# Mutating a minibinder against a Deinococcus DUF3809 domain-containing protein

The target is a DUF3809 domain-containing protein from Deinococcus, possibly a single domain of it.

Target sequence: MILESAQTFTLKHPRGFDEALRFVRSPEVSLARVRFLSDLTNRDGQVGGRLTVKTPGLGDIHLPFASRLQPEQDGASLQALTLPDRNWVAVDGRASVTPTADMTFRFHFTAHVTLPDVPGWGSAAFEKMVSAAAQRTLTRVADALPRDLEAALPTPE

Starting binder: SRLRLEGLSEEERRELRRRYLRNFREYIRDFRERYRRYRRRGSPEAARLAASLLEFFEFFKDDFEPDDVEELEREIREILR

Here is the predicted structure of the unmutated complex.
């Protein structure tokens, strides 16, 4: 199954344009406080991590991701790389910074989920419920991004 | 500081909640037949199916309107009797 979630928001960086630009270009810092996101790495612009989706009755589904970070004029982007895994998430993003250190973020998540075959549970209605639960979790992740990224900002000097 | 949010609109969120409810009602219909079948056989899967229904209900019920929650609670109670 394929599930999508997206979020666009603006935050103000407390320390000015150069610090804001560094922040949007450093997802290992800016995404460090995102809940359900773990094992976050940045190796020469290849950003990796793992998103966890909670599903009633099945427990946690782990979705690895890998994205290419590209600096852009006054910003950055994340371009998702396709993974060979049966369960994975595409993480695409873009951020831009104004001279007054307003940072506009756009994130798009595309989750690829393959359900295990469980005796007694294999039905179209059950699969729709798991899909809905995963969708709700992705929506919650996206909804929390403004707060979670704000929590990664430094204090004002 | 000014926070500007441009995620899902309120209408898109209402549409998601309507979809959750529709899916849950469909799940209940499928569950009733499967649960009664496993229960008649004395299968241990019956208890597992009942637990999953309750977990899904608890997971989603805050997205549902109070009248729908009340109706679903009555329906679940009747099925699991």
């Amino acid at each position: 199954m394929i599930l999508e979630s997206a979020q666009t928001f603006t935050l103000k960086h407390p320390r000015g344009f150069d610090e804001a630009l560094r922040f949007v270009r450093s997802p290992e810092v800016s995404l460090a406080r995102v809940r359900f996101l773990s094992d976050l790495t940045n190796r020469d612009g290849q950003v990796g991590g793992r998103l966890t989706v909670k599903t009633p009755g099945l427990g946690d589904i782990h979705l690895p991701f890998a994205s290419r970070l590209q600096p852009e004029q006054d910003g950055a982007s994340l371009q998702a790389l396709t993974l060979p895994d049966r369960n994975w998430v595409a993480v695409d993003g873009r951020a831009s910074v104004t001279p007054t250190a307003d940072m506009t973020f756009r994130f798009h998540f595309t989750a690829h989920v393959t359900l295990p075959d469980v005796p007694g549970w294999g039905s179209a209605a059950f699969e729709k419920m798991v899909s809905a639960a995963a969708q709700r979790t992705l929506t919650r992740v996206a909804d929390a991004l403004p707060r979670d990224l704000e929590a990664a900002l430094p204090t004002p000097e | 500081s000014r926070l500007r949010l441009e995620g899902l609109s309120e209408e898109e969120r209402r549409e998601l909640r309507r979809r959750y409810l529709r899916n849950f009602r469909e799940y209940i219909r499928d569950f009733r037949e499967r649960y009664r079948r496993y229960r008649r056989r004395g299968s241990p899967e019956a208890a597992r199916l009942a637990a999953s229904l309750l977990e899904f209900f608890e997971f989603f019920k805050d997205d549902f309107e109070p009248d729908d929650v009340e109706e679903l609670e009555r329906e679940i109670r009747e099925i699991l009797r």

All structures and changes in binding described here are computed predictions, not measurements.

## Mutant 1: R2E

R2E leaves predicted target engagement comparable to that of the starting design. Binder R2, in the N-terminal strand, only grazes target T10, and glutamate does the same. With so little contact, the charge here appears to matter little. The starting design remains the current lead.

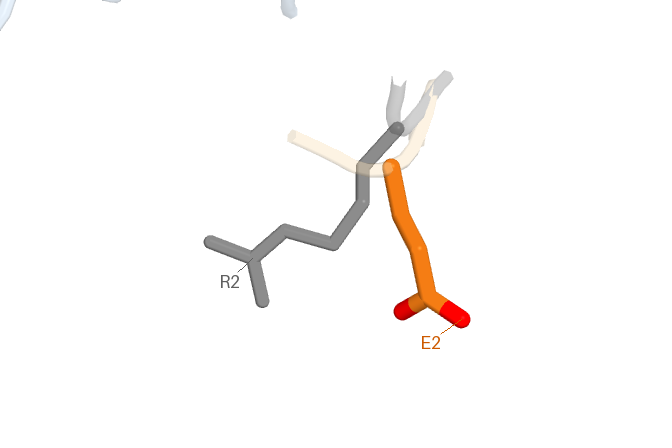
R2E, with no target residue near enough to draw; close-ups show old side chains in gray, new ones in orange and target residues in blue. These views use one predicted model apiece and draw its polar contacts as dashes; the text follows the consensus of the predictions, so the two can differ.

## Mutant 2: F56W+F59K

Given F56W+F59K, the model expects greatly diminished binding. Both positions lie in binder helix 2. F56 nestles among target P56, F126, M129 and V130, while F59 lies against target P56, A133 and R136 and hydrogen-bonds to R136 through its backbone. The mutant cannot be placed reliably on the target. Tryptophan may be too bulky, or lysine too polar, but their effects cannot be separated. Neither is kept.

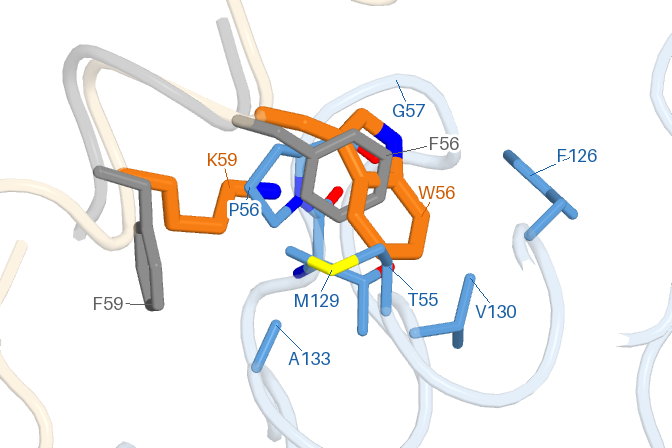
F56W+F59K laid onto the earlier design's pose, near target P56, F126, M129, V130 and A133.

## Mutant 3: Y27H+E55N

Y27H+E55N seems to hurt predicted binding badly. Y27, in binder helix 1, covers target A125, F126 and M129, and E55, in helix 2, hydrogen-bonds to the backbone of target G57. No dependable binding mode emerges for the mutant. Histidine offers less nonpolar surface and asparagine has a shorter reach, so either could contribute. The pair is dropped.

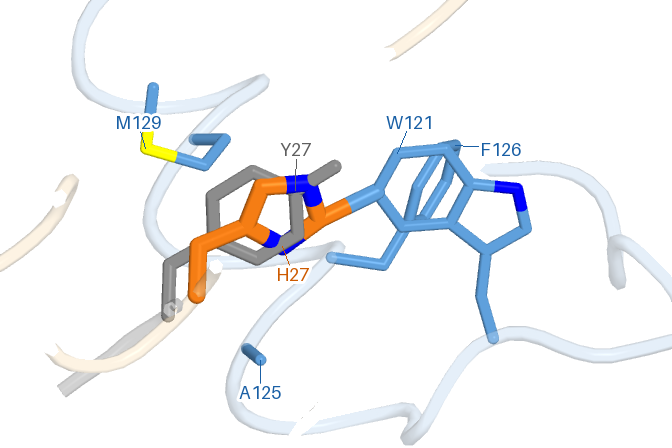
Y27H beside target W121, A125, F126 and M129.

## Mutant 4: R34M+F59K

If R34M+F59K goes ahead, the current lead is predicted to be the far better binder. Methionine cannot replace the hydrogen bond from binder R34, in helix 1, to the backbone of target G120, and lysine again removes the F59 ring. The mutant's placement is uncertain, and it is discarded. Two large setbacks now share F59K, which casts suspicion on it without isolating it.

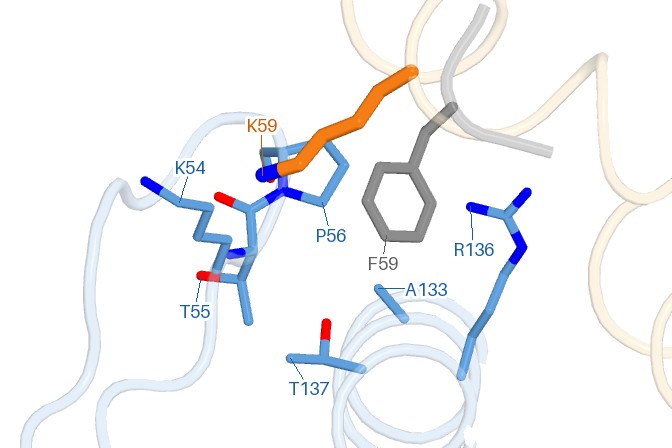
F59K laid onto the earlier design's pose, near target P56, A133, R136 and T137.

## Mutant 5: E6F

With E6F, the binder is predicted to bind about as well as before. E6, in the loop after the binder's strand, rests against target T8 and shares a backbone hydrogen bond with it. Phenylalanine keeps the side-chain contact but not the bond. The ring brings no evident net gain, and the lead is unchanged.

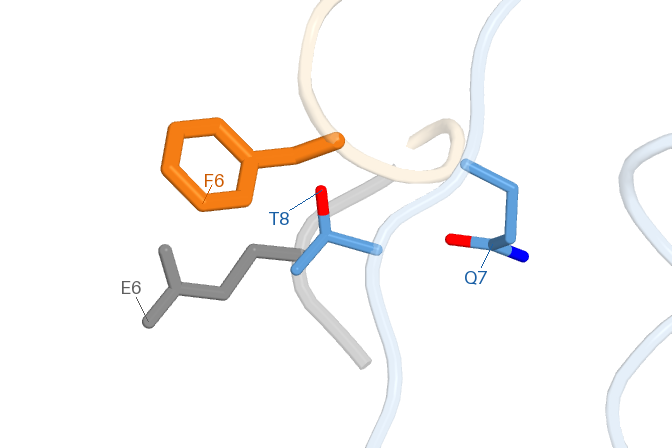
E6F near target Q7 and T8, with the old binder laid onto the new pose.

## Mutant 6: F56M

The predicted effect of F56M on target engagement is negligible. Methionine still reaches target P56, F126 and M129, though no longer V130, and binder G7 loses its backbone hydrogen bond to target Q7. A flexible hydrophobic chain can apparently stand in for the ring, but offers no advantage, so F56 stays.

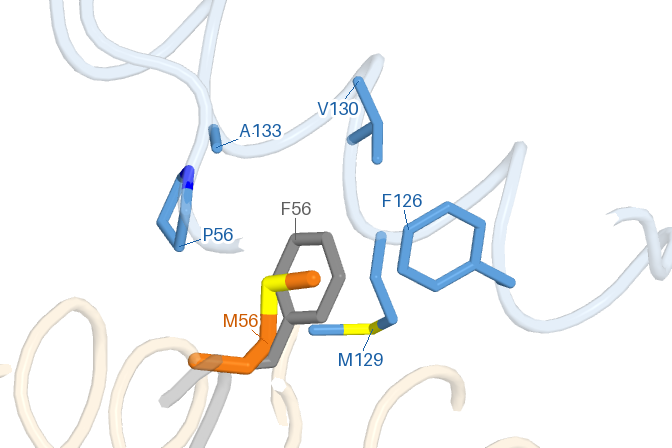
F56M among target P56, F126, M129, V130 and A133.

## Mutant 7: L3H+R48W

Given L3H+R48W, the model expects essentially unaltered binding. In the binder's strand, position 3 trades a contact with target P146 for a backbone hydrogen bond with target T10. In helix 2, tryptophan lies against target W121, as R48 does. Both positions seem tolerant, although opposing effects could cancel. Neither mutation is carried forward.

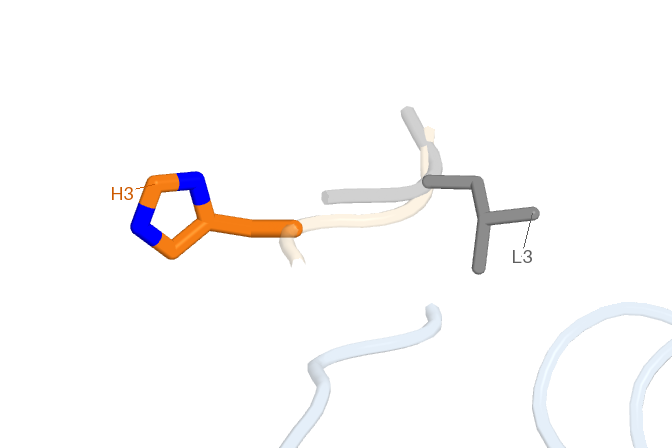
L3H, with the old binder laid onto the new pose and no target residue near enough to draw.

## Mutant 8: E45R+F59Q

E45R+F59Q looks very damaging to predicted binding. Binder E45, in helix 2, has no persistent contact with the target, whereas F59 has several. The model finds no convincing placement for the mutant, which is dropped. Every polar replacement of F59 has accompanied a large loss, suggesting that target P56 and A133 need a nonpolar partner, though the charge reversal at 45 could also contribute.

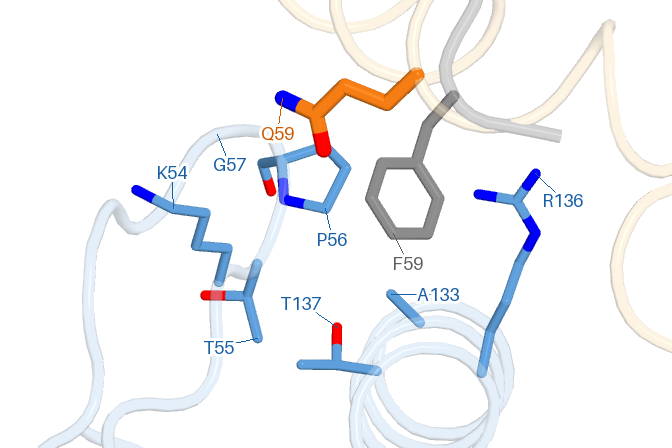
F59Q laid onto the earlier design's pose, near target P56, A133, R136 and T137.

## Mutant 9: D30Q

If D30Q is adopted, the current lead is expected to be the better binder. D30, in binder helix 1, hydrogen-bonds to target S123 and touches target A125. Glutamine keeps only the A125 contact. The short carboxylate probably meets the serine in a way that the longer, neutral amide cannot, and D30 is retained.

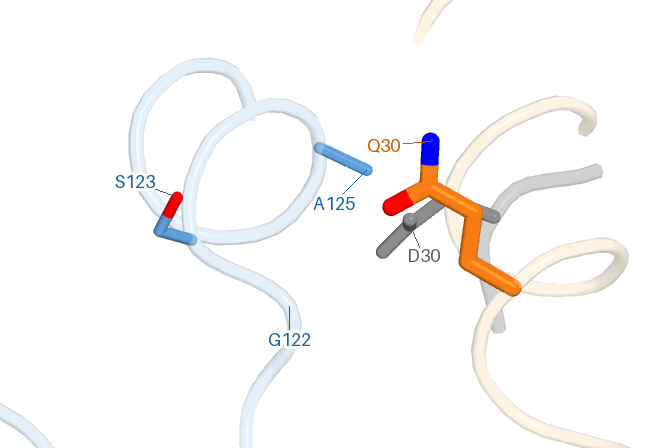
D30Q beside target G122, S123 and A125.

## Mutant 10: F60Y

As for F60Y, the binder ends up with weaker predicted binding. F60, in helix 2, sits against target M129, A132, A133 and R136. Tyrosine adds hydrogen bonds to the backbone of M129 and A133 but stays closely packed only with M129. Binder D30 also loses its bond to target S123, and binder D63 its packing with target R136. Accommodating the hydroxyl seems to cost more than its bonds return, so F60 stays.

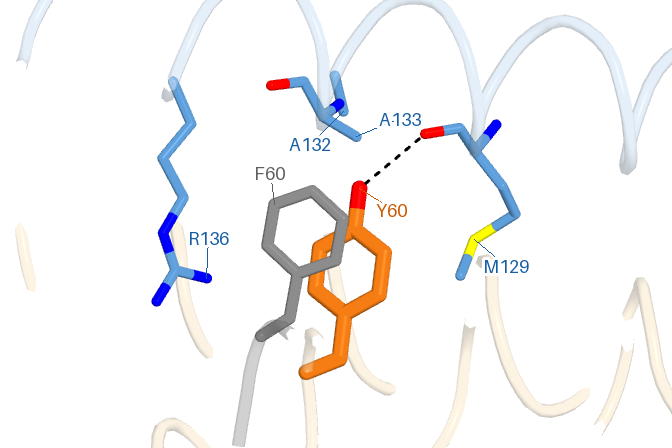
F60Y against target M129, A132, A133 and R136.

## Mutant 11: S52T

S52T improves predicted target engagement relative to the current lead. Binder S52, in helix 2, just brushes target G57 and W121, and threonine also comes within reach of target F126. The added methyl may fill a little space beside these aromatic rings, though such light contacts do not fully explain the gain. This mutant becomes the current lead.

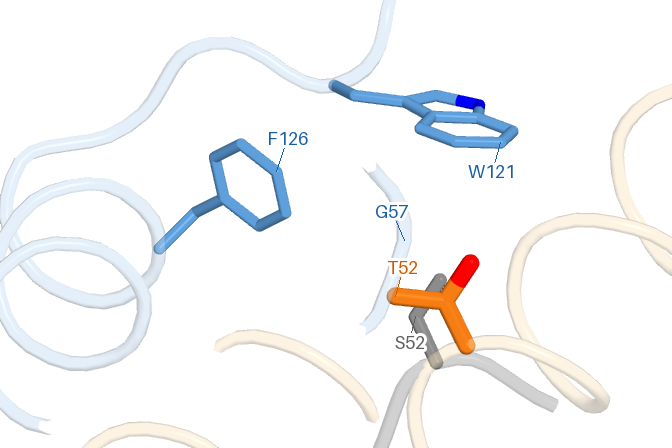
S52T near target G57, W121 and F126.

## Mutant 12: E6F+E45L

Given E6F+E45L, the model expects improved binding. Binder F6 keeps the backbone hydrogen bond with target T8 but loses the side-chain contact. L45 meets target G120, where glutamate had no lasting partner, and binder R34 now leans against target W121. A nonpolar neighbor may suit this target loop. E6F alone was neutral, which hints at E45L, but that test preceded S52T and does not settle the credit. Both mutations join the lead.

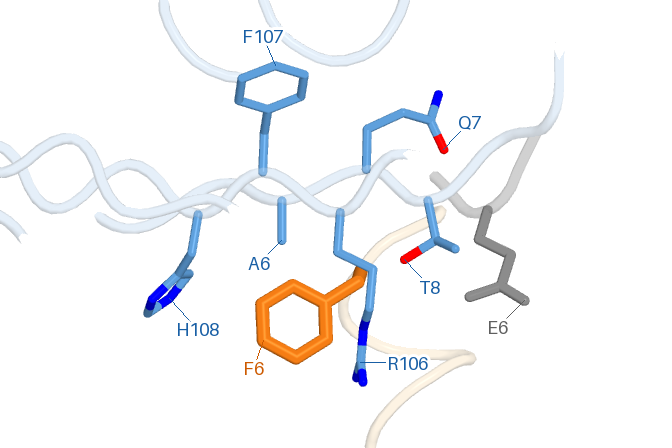
E6F near target A6, Q7, T8 and H108, with the old binder laid onto the new pose.

## Mutant 13: Y20W

Y20W appears to help predicted binding. Y20, in binder helix 1, lies against target A132 and R136. Tryptophan keeps both and adds packing and a hydrogen bond with target Q135, so the larger ring and its NH plausibly suit this partly polar surface.

The binder's N-terminus also engages: S1 forms a backbone hydrogen bond with target I2, and R2 touches I2 and forms a salt bridge with target E4. Binder R34 loses its bond to target G120, and binder D63 its packing with target R136. This mutant becomes the current lead.

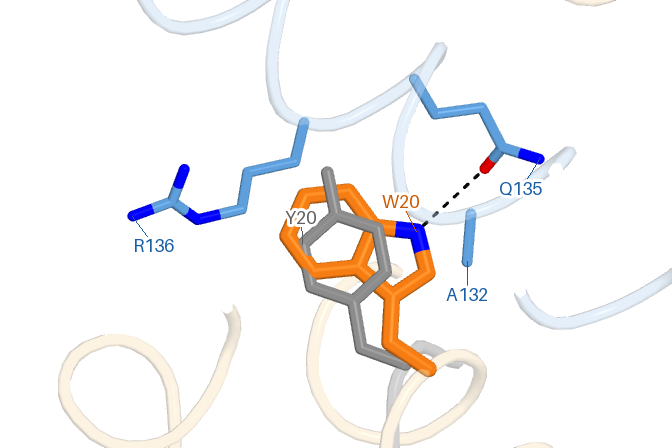
Y20W against target A132, Q135 and R136.

## Mutant 14: F60T

If F60T goes ahead, the current lead is predicted to bind far better than the mutant. Threonine holds none of the ring's contacts with target M129, A132, A133 and R136. The binder shifts, and its S1 and R2 let go of target I2 and E4. Together with F60Y, this suggests that the site needs a large side chain without a polar tip. F60 is kept.

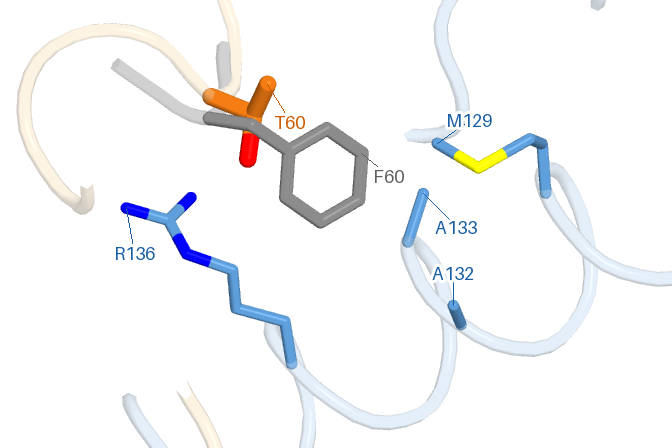
F60T near target M129, A132, A133 and R136.

## Mutant 15: L3I+R34Y

With L3I+R34Y, predicted binding ends up about where it was. Binder L3 now makes backbone hydrogen bonds with target I2 and E4 and touches target L3 and Q135, all of which isoleucine preserves. Binder R34 lies against target W121 and bonds to its backbone, whereas tyrosine only skims it. Binder Y27 gains contact with W121, while binder R48 loses it and binder D30 leaves target S123 and A125. These changes appear to balance, and the lead stands.

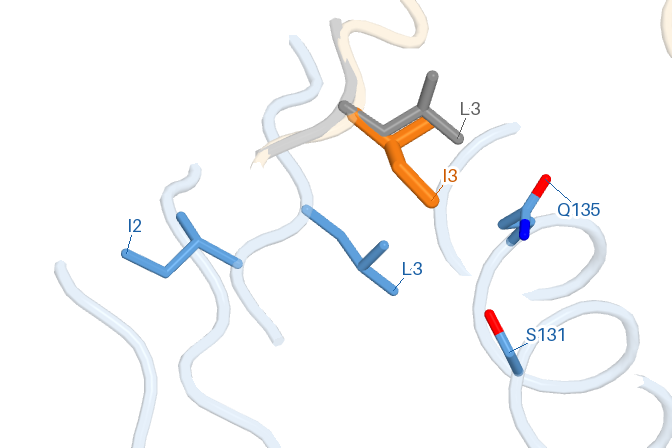
L3I near target I2, L3, S131 and Q135.

## Mutant 16: E26L+L45I

E26L+L45I reduces predicted target engagement relative to the current lead. Leucine gives up the salt bridge from binder E26, in helix 1, to target K128 and only grazes target A125. Binder L45 has no stable contact in the current lead, and isoleucine lightly touches target P119 and G120.

Binder R34 and D63 regain their lost contacts, but binder S1 and L5 lose backbone bonds to target I2 and E4, and L5 leaves target L138. Leucine may be a poor neighbor for lysine, or isoleucine may suit the helix less well. Neither is kept.

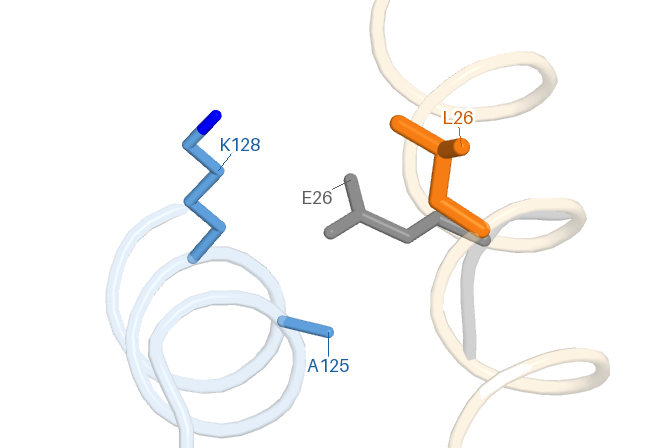
E26L near target A125 and K128.

## Mutant 17: E55S

Given E55S, the model expects diminished binding. Binder E55 touches target P56 and hydrogen-bonds to the backbone of target G57. Serine keeps the P56 contact but is presumably too short for the bond. Binder R34 and D63 again recover contacts, while binder S1, R2 and L3 lose polar links to target I2 and E4. E55 stays.

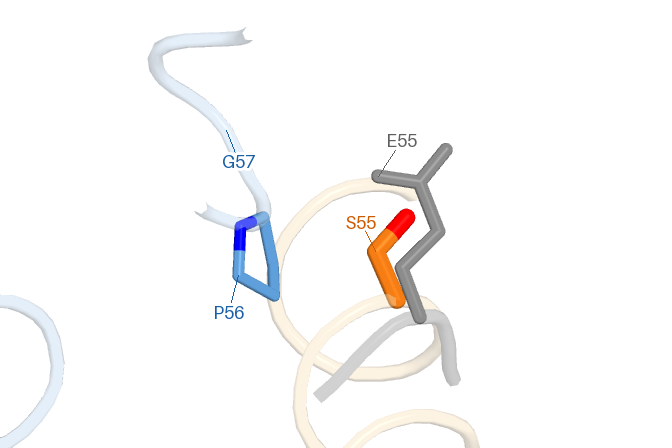
E55S beside target P56 and G57.

## Mutant 18: E26Q

E26Q seems not to matter for predicted binding. Glutamine replaces the salt bridge to target K128 with glancing contacts to K128 and A125, and binder R48 parts from target W121. The bridge therefore looks dispensable, and its loss alone is unlikely to explain the E26L+L45I result. The lead is unchanged.

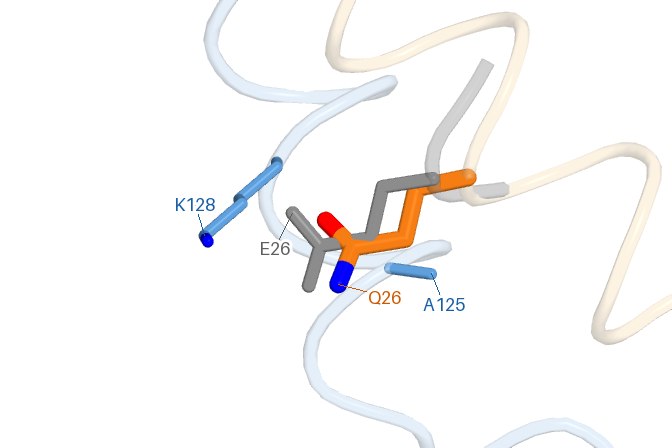
E26Q near target A125 and K128.

## Mutant 19: L3E

If L3E goes ahead, the mutant is predicted to match the current lead. Glutamate keeps the backbone bonds with target I2 and E4, and trades packing against target L3 and Q135 for a hydrogen bond to Q135. Binder R19 also bonds to Q135, and binder R34 to the backbone of target G120. Strand pairing relies on the main chain, which may explain the tolerance here. The mutation is not adopted.

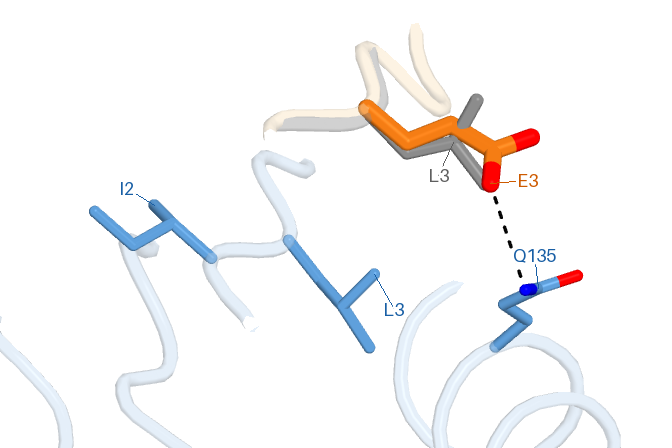
L3E near target I2, L3 and Q135.

## The resulting design

The best design is mutant 13, carrying E6F+Y20W+E45L+S52T. It is predicted to bind far better than the starting design, with a confidently modelled interface.

Final binder: SRLRLFGLSEEERRELRRRWLRNFREYIRDFRERYRRYRRRGSPLAARLAATLLEFFEFFKDDFEPDDVEELEREIREILR

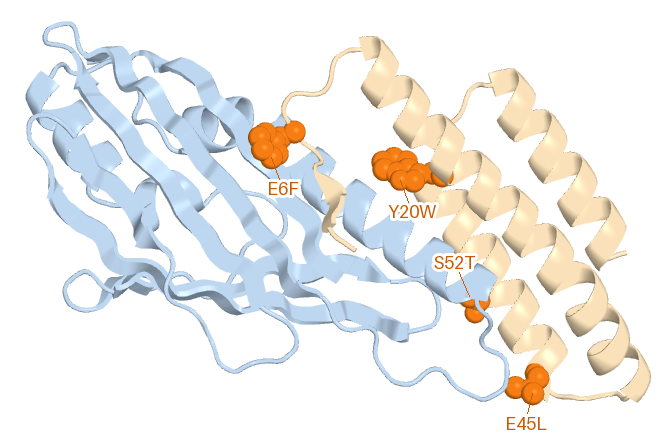
The final complex, with the target in pale blue, the binder in pale orange and side chains that differ from the start as orange spheres.

## What the target wants from a binder

The predictions favor a hydrophobic face, built from binder W20, F24, Y27, F56, F59 and F60, covering target P56 and the target helix from A125 to R136. The clearest preference is for phenylalanine at 60, where both an added hydroxyl and a small side chain are unfavorable. Position 56 accepts phenylalanine or methionine, and position 20 favors tryptophan, which reaches target Q135. Polar replacements at 59 are best avoided, and Y27H and F56W are suspect, though all were tested only in pairs.

Around this core, the predictions favor polar side chains of suitable reach: binder D30 for target S123 and binder E55 for the backbone of target G57, with threonine over serine at nearby position 52. Binder R13 forms a modelled salt bridge with target D143, as does binder D63 with target R136 and R140, but neither was mutated. The bridge from binder E26 to target K128 appears optional.

The binder's N-terminus pairs with the target's first strand largely through backbone bonds, and position 3 tolerates both nonpolar and charged side chains. F6 and L45 are favored as a pair, with their separate contributions unresolved.